Q: The target is an SCP2 domain-containing protein from Methylocystaceae: MPTVRDVLDRAAQMIDTHRDKASSLGARYKFVLKGDGACTFVLNLTADDPGVREGESEADCTIRVAAADFVRMAEGEVDSRDLFFAGKLKVDGDMGLALKLKKMIASA

The starting design is a 63-residue minibinder: MLLEVLKEEYNRAERELNEFVRASGGGETREKKEQLTLVEAAMAIVKALVRADELEEAAAARN

Folding the sequences together gives this model.
């Protein structure tokens, strides 16, 4: 079973490999992972310092969830909707960001 | 390839969210729907970043 570190390493590699496309998404996502394997990181998909940075950097959207559930979601084993309604996943963020992402994805 | 995977994951998540809202008869607030949209977009991005190589390799193996 992959660890949180395995997931983060893969995401960072993909951002580096596809820097122009990944940084065009224009958003920063903070994940606050709790429980066994707890850590905090920001997934920076902006042109300014794209990558994965551990710590409490600024972000546009913050997601709070157990570390094990985060890994399961990344692998497609757990539905984020189910976690959200069970109260196991919390989100704070800019609702205008959701609209921007939808437009960016549609135009791509 | 990354944007294509992201688009597919996001469209699937959006379709499922819309069906959930329709099935619930409008019981969920607009605010909860908007929060869930943020979550699904973020997780679609994570899935695309983690699984894009896997999907690309599978496609290449079929040729």
């Amino acid at each position: 079973m992959p660890t949180v570190r395995d997931v983060l390493d893969r995401a960072a590699q993909m951002i580096d490999t596809h820097r122009d496309k990944a940084s065009s998404l224009g958003a920063r996502y903070k994940f606050v992972l709790k429980g066994d394997g707890a850590c905090t990181f920001v997934l920076n998909l902006t042109a300014d310092d794209p990558g994965v940075r551990e710590g409490e950097s600024e972000a546009d959207c913050t997601i709070r969830v157990a570390a094990a559930d985060f890994v399961r979601m990344a692998e497609g084993e757990v539905d984020s909707r189910d976690l959200f309604f069970a109260g196991k996943l919390k989100v704070d963020g800019d609702m205008g960001l959701a609209l921007k992402l939808k437009k960016m994805i549609a135009s791509a | 390839m990354l944007l294509e995977v992201l688009k597919e994951e996001y469209n699937r998540a959006e379709r499922e969210l819309n069906e959930f809202v329709r099935a619930s008869g409008g019981g969920e607030t607009r605010e909860k729907k908007e929060q869930l949209t943020l979550v699904e977009a973020a997780m679609a991005i994570v899935k695309a970043l983690v699984r894009a190589d896997e999907l690309e390799e599978a496609a290449a193996a079929r040729n």

Where do they meet?

A: The binder's second helix lies along a largely hydrophobic surface that includes target Phe31, Phe70, Phe84 and Val91. Its first helix reaches target Lys21, Arg81, Lys102 and Ile105. All structures and binding effects here are computed estimates, untested by experiment.

Q: Each trial alters the best design so far, the parent sequence. What does M1D do?

A: It is predicted to be tolerated, leaving the parent sequence unchanged. Met1, at the binder's tip, only grazes target Lys21, whereas Asp1 packs against it and forms a salt bridge. A charge pair at a chain end may be too mobile to add much.

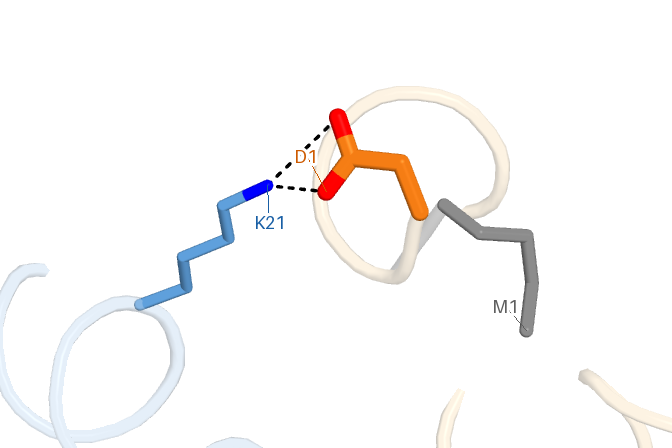
M1D beside target Lys21, with the old side chain in gray, the new one in orange and target residues in blue. In every panel, a dashed line is a polar contact in that particular model; some don't hold up in repeat predictions, and the text doesn't count them.

Q: What about F20M/V39W?

A: The pair is predicted to be damaging. Binder Phe20, in the first helix, rests on target Arg81 and Phe85, while Val39, in the second, meets target Leu89 and Val91. The variant cannot be placed reliably. Tryptophan may be too bulky, or methionine a poor substitute for the ring, but the effects cannot be separated.

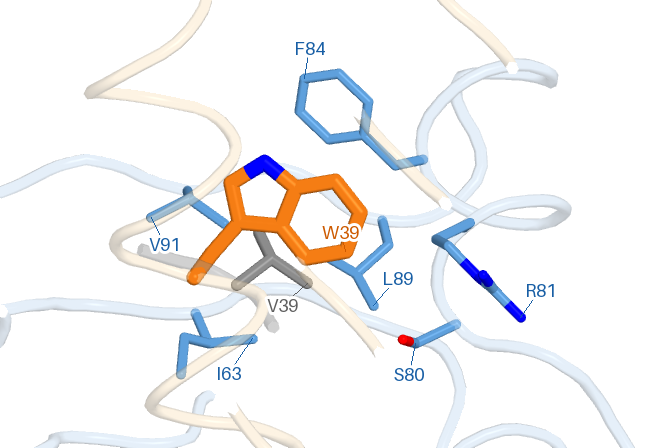
V39W among target Ile63, Ser80, Arg81, Phe84, Leu89 and Val91.

Q: How does V39I/K47R fare?

A: The prediction is that it is tolerated, without displacing the parent sequence. Binder Ile39 keeps valine's contacts with target Leu89 and Val91 and adds Phe84. Further along the helix, Arg47 lies against target Ala74, as lysine does. Both mutations preserve the side chain's character, which may be why little changes.

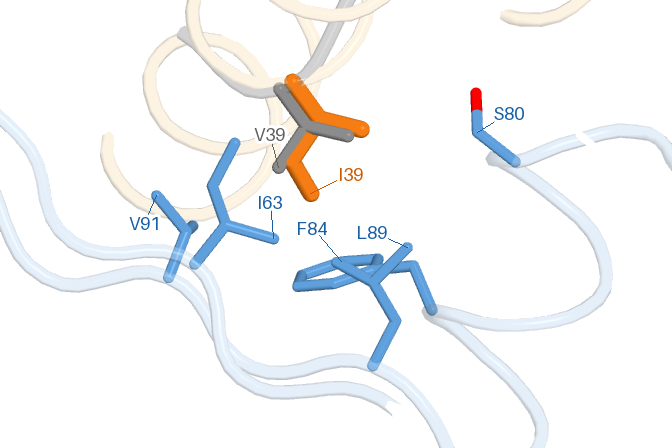
V39I with target Ile63, Ser80, Phe84, Leu89 and Val91.

Q: And L6N/M43I?

A: This trial is predicted to be damaging. In the parent sequence, Leu6 touches target Leu25 and Ile105, and Met43 touches target Met73. The variant has no dependable modeled position. Asparagine puts a polar amide in a greasy spot, and isoleucine branches near the backbone where methionine is slender, so either could be responsible.

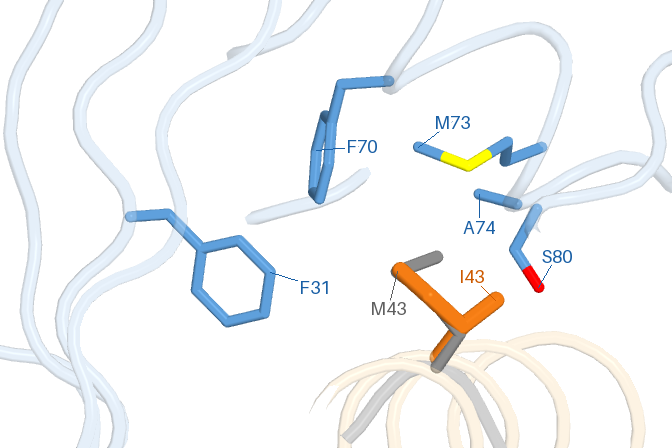
M43I near target Phe31, Phe70, Met73, Ala74 and Ser80.

Q: What happens with L49R?

A: A damaging effect is predicted. Leu49, on the binder's second helix, nestles among target Ala11, Met14, Ile15 and Leu43. Arginine's own contacts are uncertain because the complex is not modeled with confidence, but a long, charged side chain probably suits this nonpolar pocket poorly.

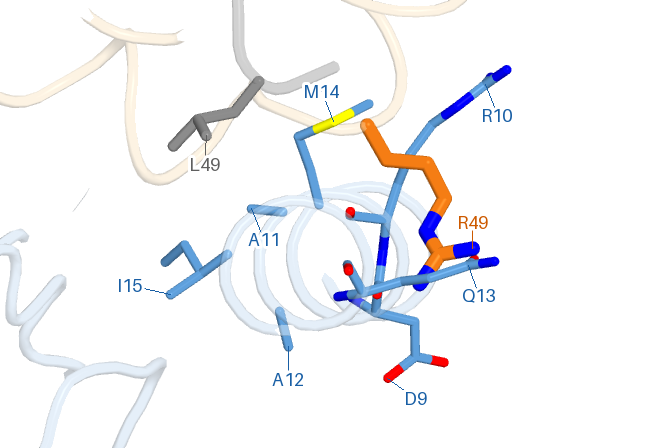
L49R laid onto the earlier design's pose, with target residues including Ala11, Met14 and Ile15.

Q: What does A41D do?

A: It is predicted to be advantageous and joins the parent sequence. Ala41, midway along the binder's second helix, scarcely reaches target Tyr29 and Leu101, while Asp41 packs against Leu101. Aspartate is an odd partner for leucine, so that contact hardly explains the result. A small shift in seating might: binder Tyr10 gains target Leu101, binder Met43 gains target Phe70, and binder Glu54 forms a salt bridge with target Arg10, although binder Leu38 leaves target Ala98.

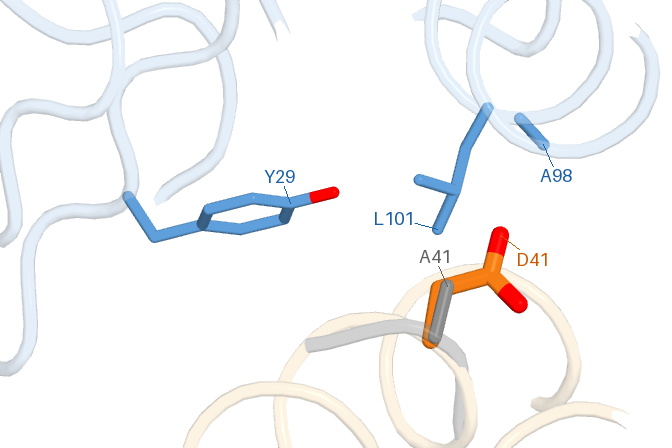
A41D with target Tyr29, Ala98 and Leu101.

Q: How about L36W?

A: That mutation is predicted to be severely damaging. Leu36, on the binder's second helix, sits against target Arg81, Phe84 and Phe85, and tryptophan has the same partners. Elsewhere, some packing is gained, but binder Met43 loses target Phe70 and binder Glu56 loses its hydrogen bond to target His18. The large ring may lever the helix out of its seat.

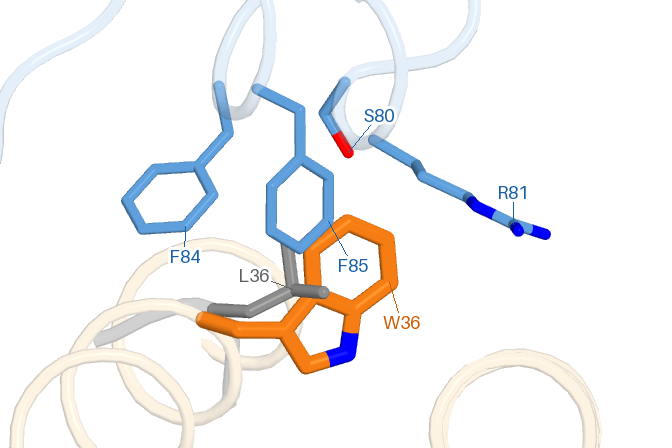
L36W against target Ser80, Arg81, Phe84 and Phe85.

Q: And L38E?

A: It is predicted to be damaging. Binder Leu38 lies on the target loop at Gly93 and Asp94. Glutamate instead contacts target Met95, Leu97 and Ala98, hydrogen bonding to the backbone of Leu97 and Ala98. Those bonds may not repay the cost of drawing a carboxylate out of water and giving up leucine's fit.

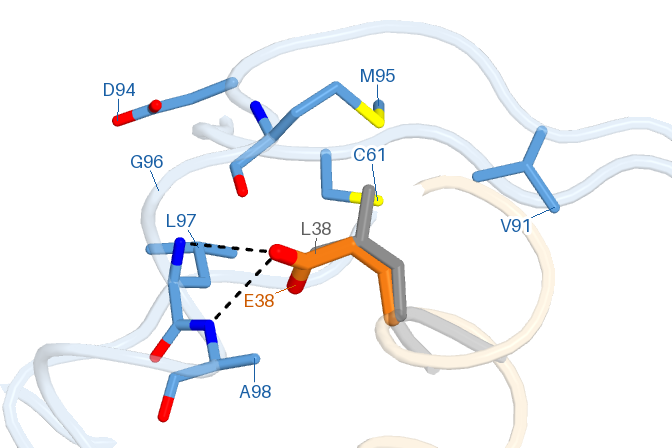
L38E with target residues including Asp94, Met95, Leu97 and Ala98.

Q: What comes of L36Y/L38T?

A: Together they are predicted to be severely damaging. The binder's leucines normally cover target Arg81, Phe84 and Phe85 and the Gly93 loop, and the variant finds no trustworthy placement. A bulky ring at position 36 and a short polar group at 38 could each disturb packing, though this trial cannot divide the blame.

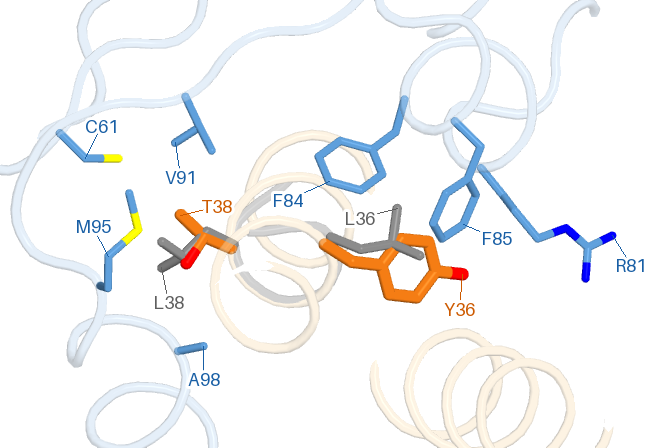
L36Y/L38T with target residues including Arg81, Phe84, Phe85, Val91 and Met95.

Q: What is the effect of L17E?

A: The mutation is predicted to be damaging. On the binder's first helix, both leucine and glutamate merely brush target Arg81, so the new charge earns no salt bridge. That leaves no clear local explanation. The cost may be indirect, since binder Met43, Asp53 and Glu54 lose interactions with target Phe70, Met14 and Arg10, respectively.

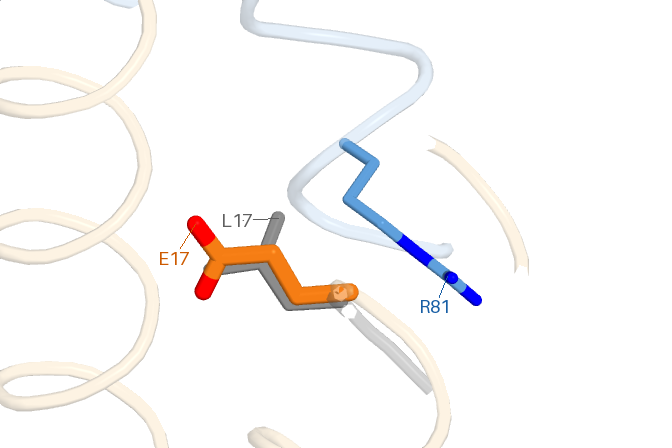
L17E near target Arg81.

Q: And E54D?

A: This one is predicted to be tolerated, and the parent sequence keeps Glu54. Either acid, late in the binder's second helix, forms a salt bridge with target Arg10. The shorter aspartate also avoids the like charge of target Glu75, with no evident benefit.

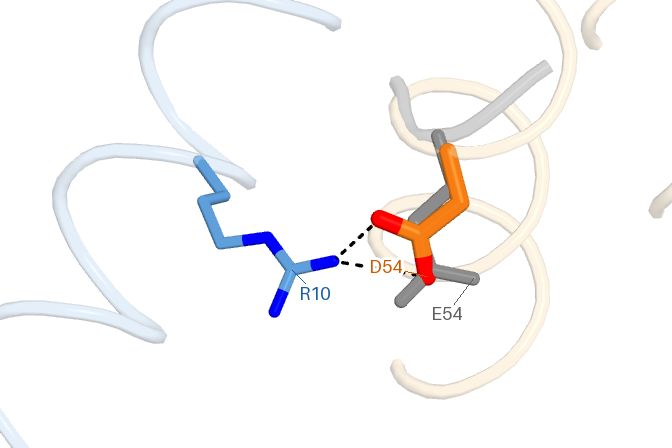
E54D beside target Arg10.

Q: How does L36M compare?

A: Methionine is predicted to be tolerated, though it is not carried forward. It retains leucine's packing with target Phe84 and Phe85 while letting go of Arg81, and binder Thr37 picks up target Met95. A flexible hydrophobic chain near leucine's size seems to fit where tryptophan does not.

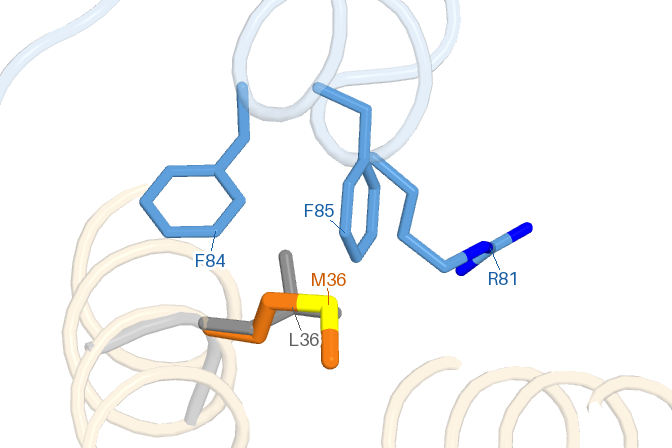
L36M with target Arg81, Phe84 and Phe85.

Q: What about E16F?

A: It is predicted to be damaging. In the parent sequence, Glu16 of the first helix makes a salt bridge with target Arg81. Phenylalanine can lean on that arginine but cannot balance its charge, and binder Phe20 also loses its contact with it. The charge pairing appears to be worth more than added hydrophobic surface.

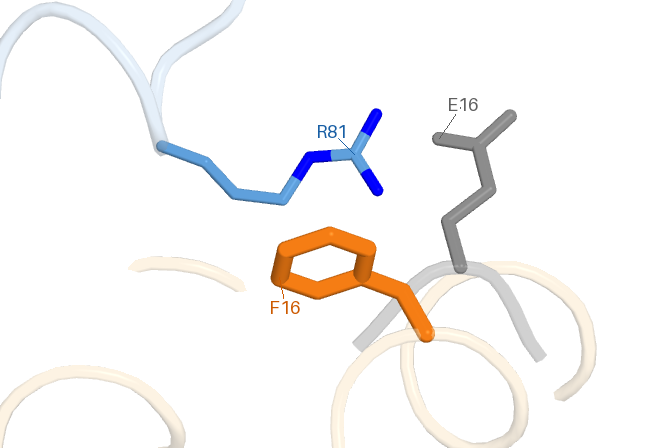
E16F beside target Arg81.

Q: What does L38N do?

A: The prediction is a damaging change. Binder Asn38 trades leucine's packing on target Gly93 and Asp94 for contact with Cys61 and a hydrogen bond to the Asp94 backbone. Binder Leu6 also parts from target Ile105. As with glutamate, backbone hydrogen bonding seems a poor exchange for leucine's nonpolar fit.

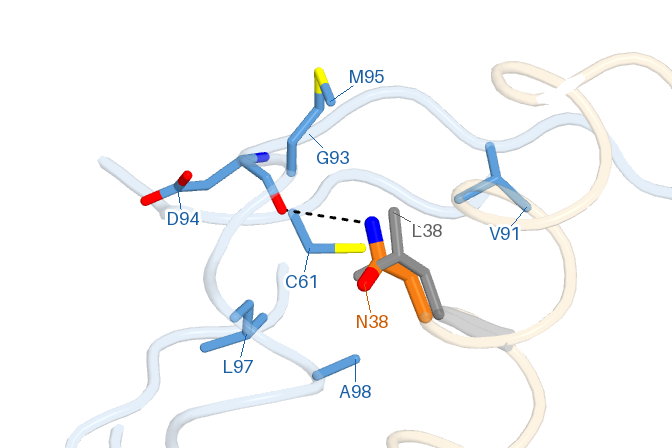
L38N with target residues including Cys61, Gly93 and Asp94.

Q: And K32Q?

A: It is predicted to be advantageous, so Gln32 enters the parent sequence. Early in the binder's second helix, both side chains rest on target Phe84. Other contacts rearrange: binder Met43 reaches target Phe31, binder Glu57 takes over from Glu54 in pairing with target Arg10, and binder Glu40 no longer sits near the like charge of target Asp79. These shifts may matter, or a neutral amide may be easier to shield from water than lysine.

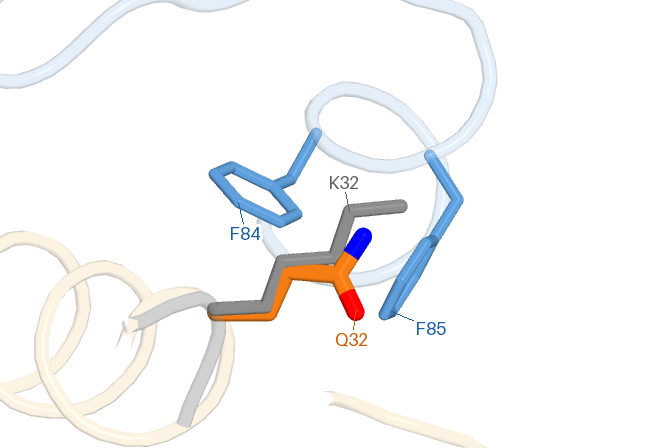
K32Q next to target Phe84 and Phe85.

Q: What happens with K47R/E54Y?

A: The combination is predicted to be advantageous, and both mutations are kept. Binder position 47 stays against target Ala74, while Tyr54 packs on target Arg10, which Glu54 by now hardly reaches. Aromatic rings can pair well with arginine, and K47R brings no evident gain alongside V39I. That points toward the tyrosine, though neither mutation is tried alone.

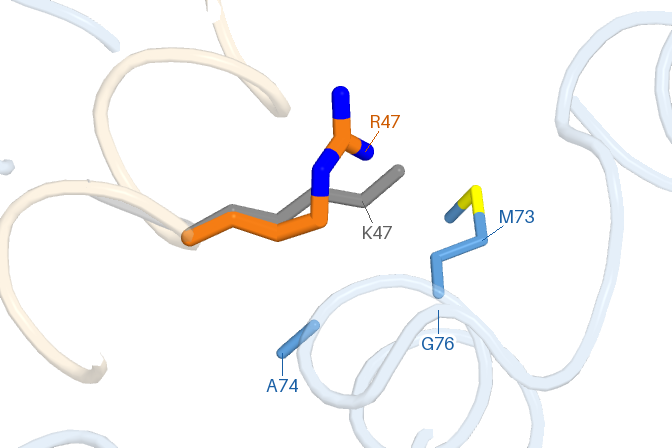
K47R with target Met73, Ala74 and Gly76.

Q: How does D53S/Y54R fare?

A: It is predicted to be advantageous and becomes the parent sequence. Binder Ser53 keeps aspartate's packing on target Arg10 and Met14, with a hydrogen bond to Arg10 replacing the salt bridge. Binder Arg54 forms a salt bridge with target Glu75, although it brings a positive charge near Arg10. The new pairing may outweigh that repulsion and some lost packing on target Met14, but the credit belongs to the mutations jointly.

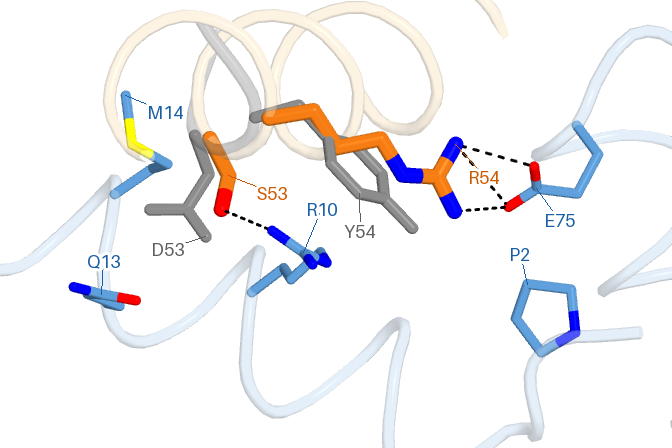
D53S/Y54R among target Pro2, Arg10, Gln13, Met14 and Glu75.

Q: What about E28V/E40D?

A: An advantageous effect is predicted, and both are carried forward. In the binder's loop, Glu28 packs on target Phe85, which valine only skims. On the second helix, Asp40 keeps glutamate's hydrogen bond to target Ser80 but lacks its salt bridge with Arg81. Binder Gln32 gains target Phe85, yet the mutated residues themselves lose interactions, so the contacts do not readily explain the improvement.

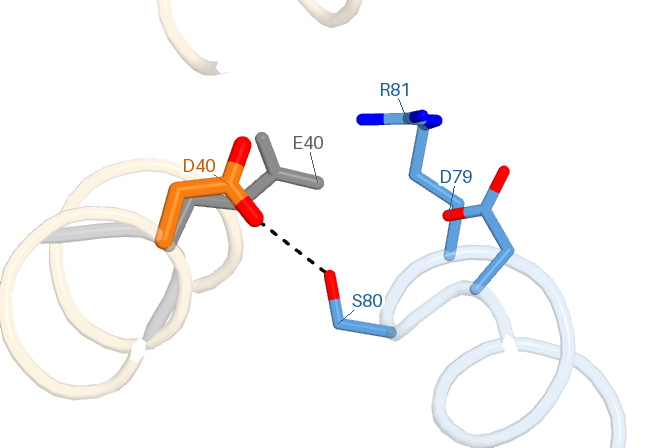
E40D with target Asp79, Ser80 and Arg81.

Q: Which design ranks highest overall?

A: The one carrying E28V/K32Q/E40D/A41D/K47R/D53S/E54R, which is predicted to be far better than the start and has a confidently modeled interface: MLLEVLKEEYNRAERELNEFVRASGGGVTREQKEQLTLVDDAMAIVRALVRASRLEEAAAARN

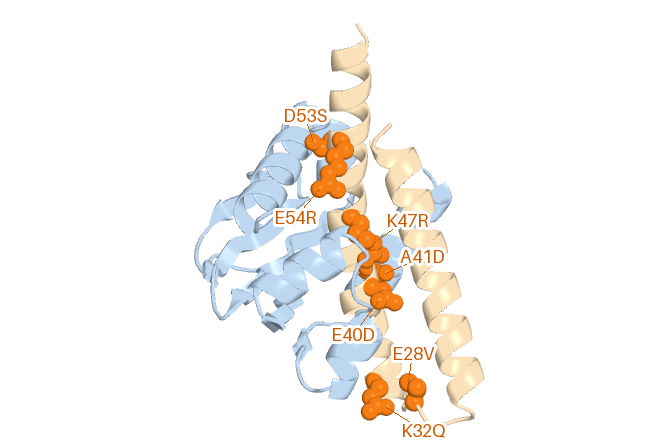
The whole final complex, with the target in pale blue, the binder in pale orange and side chains that differ from the start as orange spheres.

Q: What does this target want from a binder?

A: The predictions favor a helix with closely fitted, medium-sized hydrophobic side chains. That means leucine or methionine at binder position 36 against target Phe84 and Phe85, leucine at 38 on the target's Gly93 loop, valine or isoleucine at 39 by target Leu89 and Val91, and leucine at 49 by target Ala11 and Leu43. Binder Leu6, Phe20 and Met43 also look worth keeping, though that evidence comes from paired mutations.

Around this core, the predictions favor polar residues on the binder: Glu16 paired with target Arg81, Gln32 on target Phe84, and Asp41 beside target Leu101. The best design also sets Asp40, Ser53 and Arg54 against target Ser80, Arg10 and Glu75, respectively, with their separate contributions unresolved. The changes to avoid are large aromatics at binder position 36 and possibly 39, polar groups at 38, arginine at 49, phenylalanine at 16 and glutamate at 17.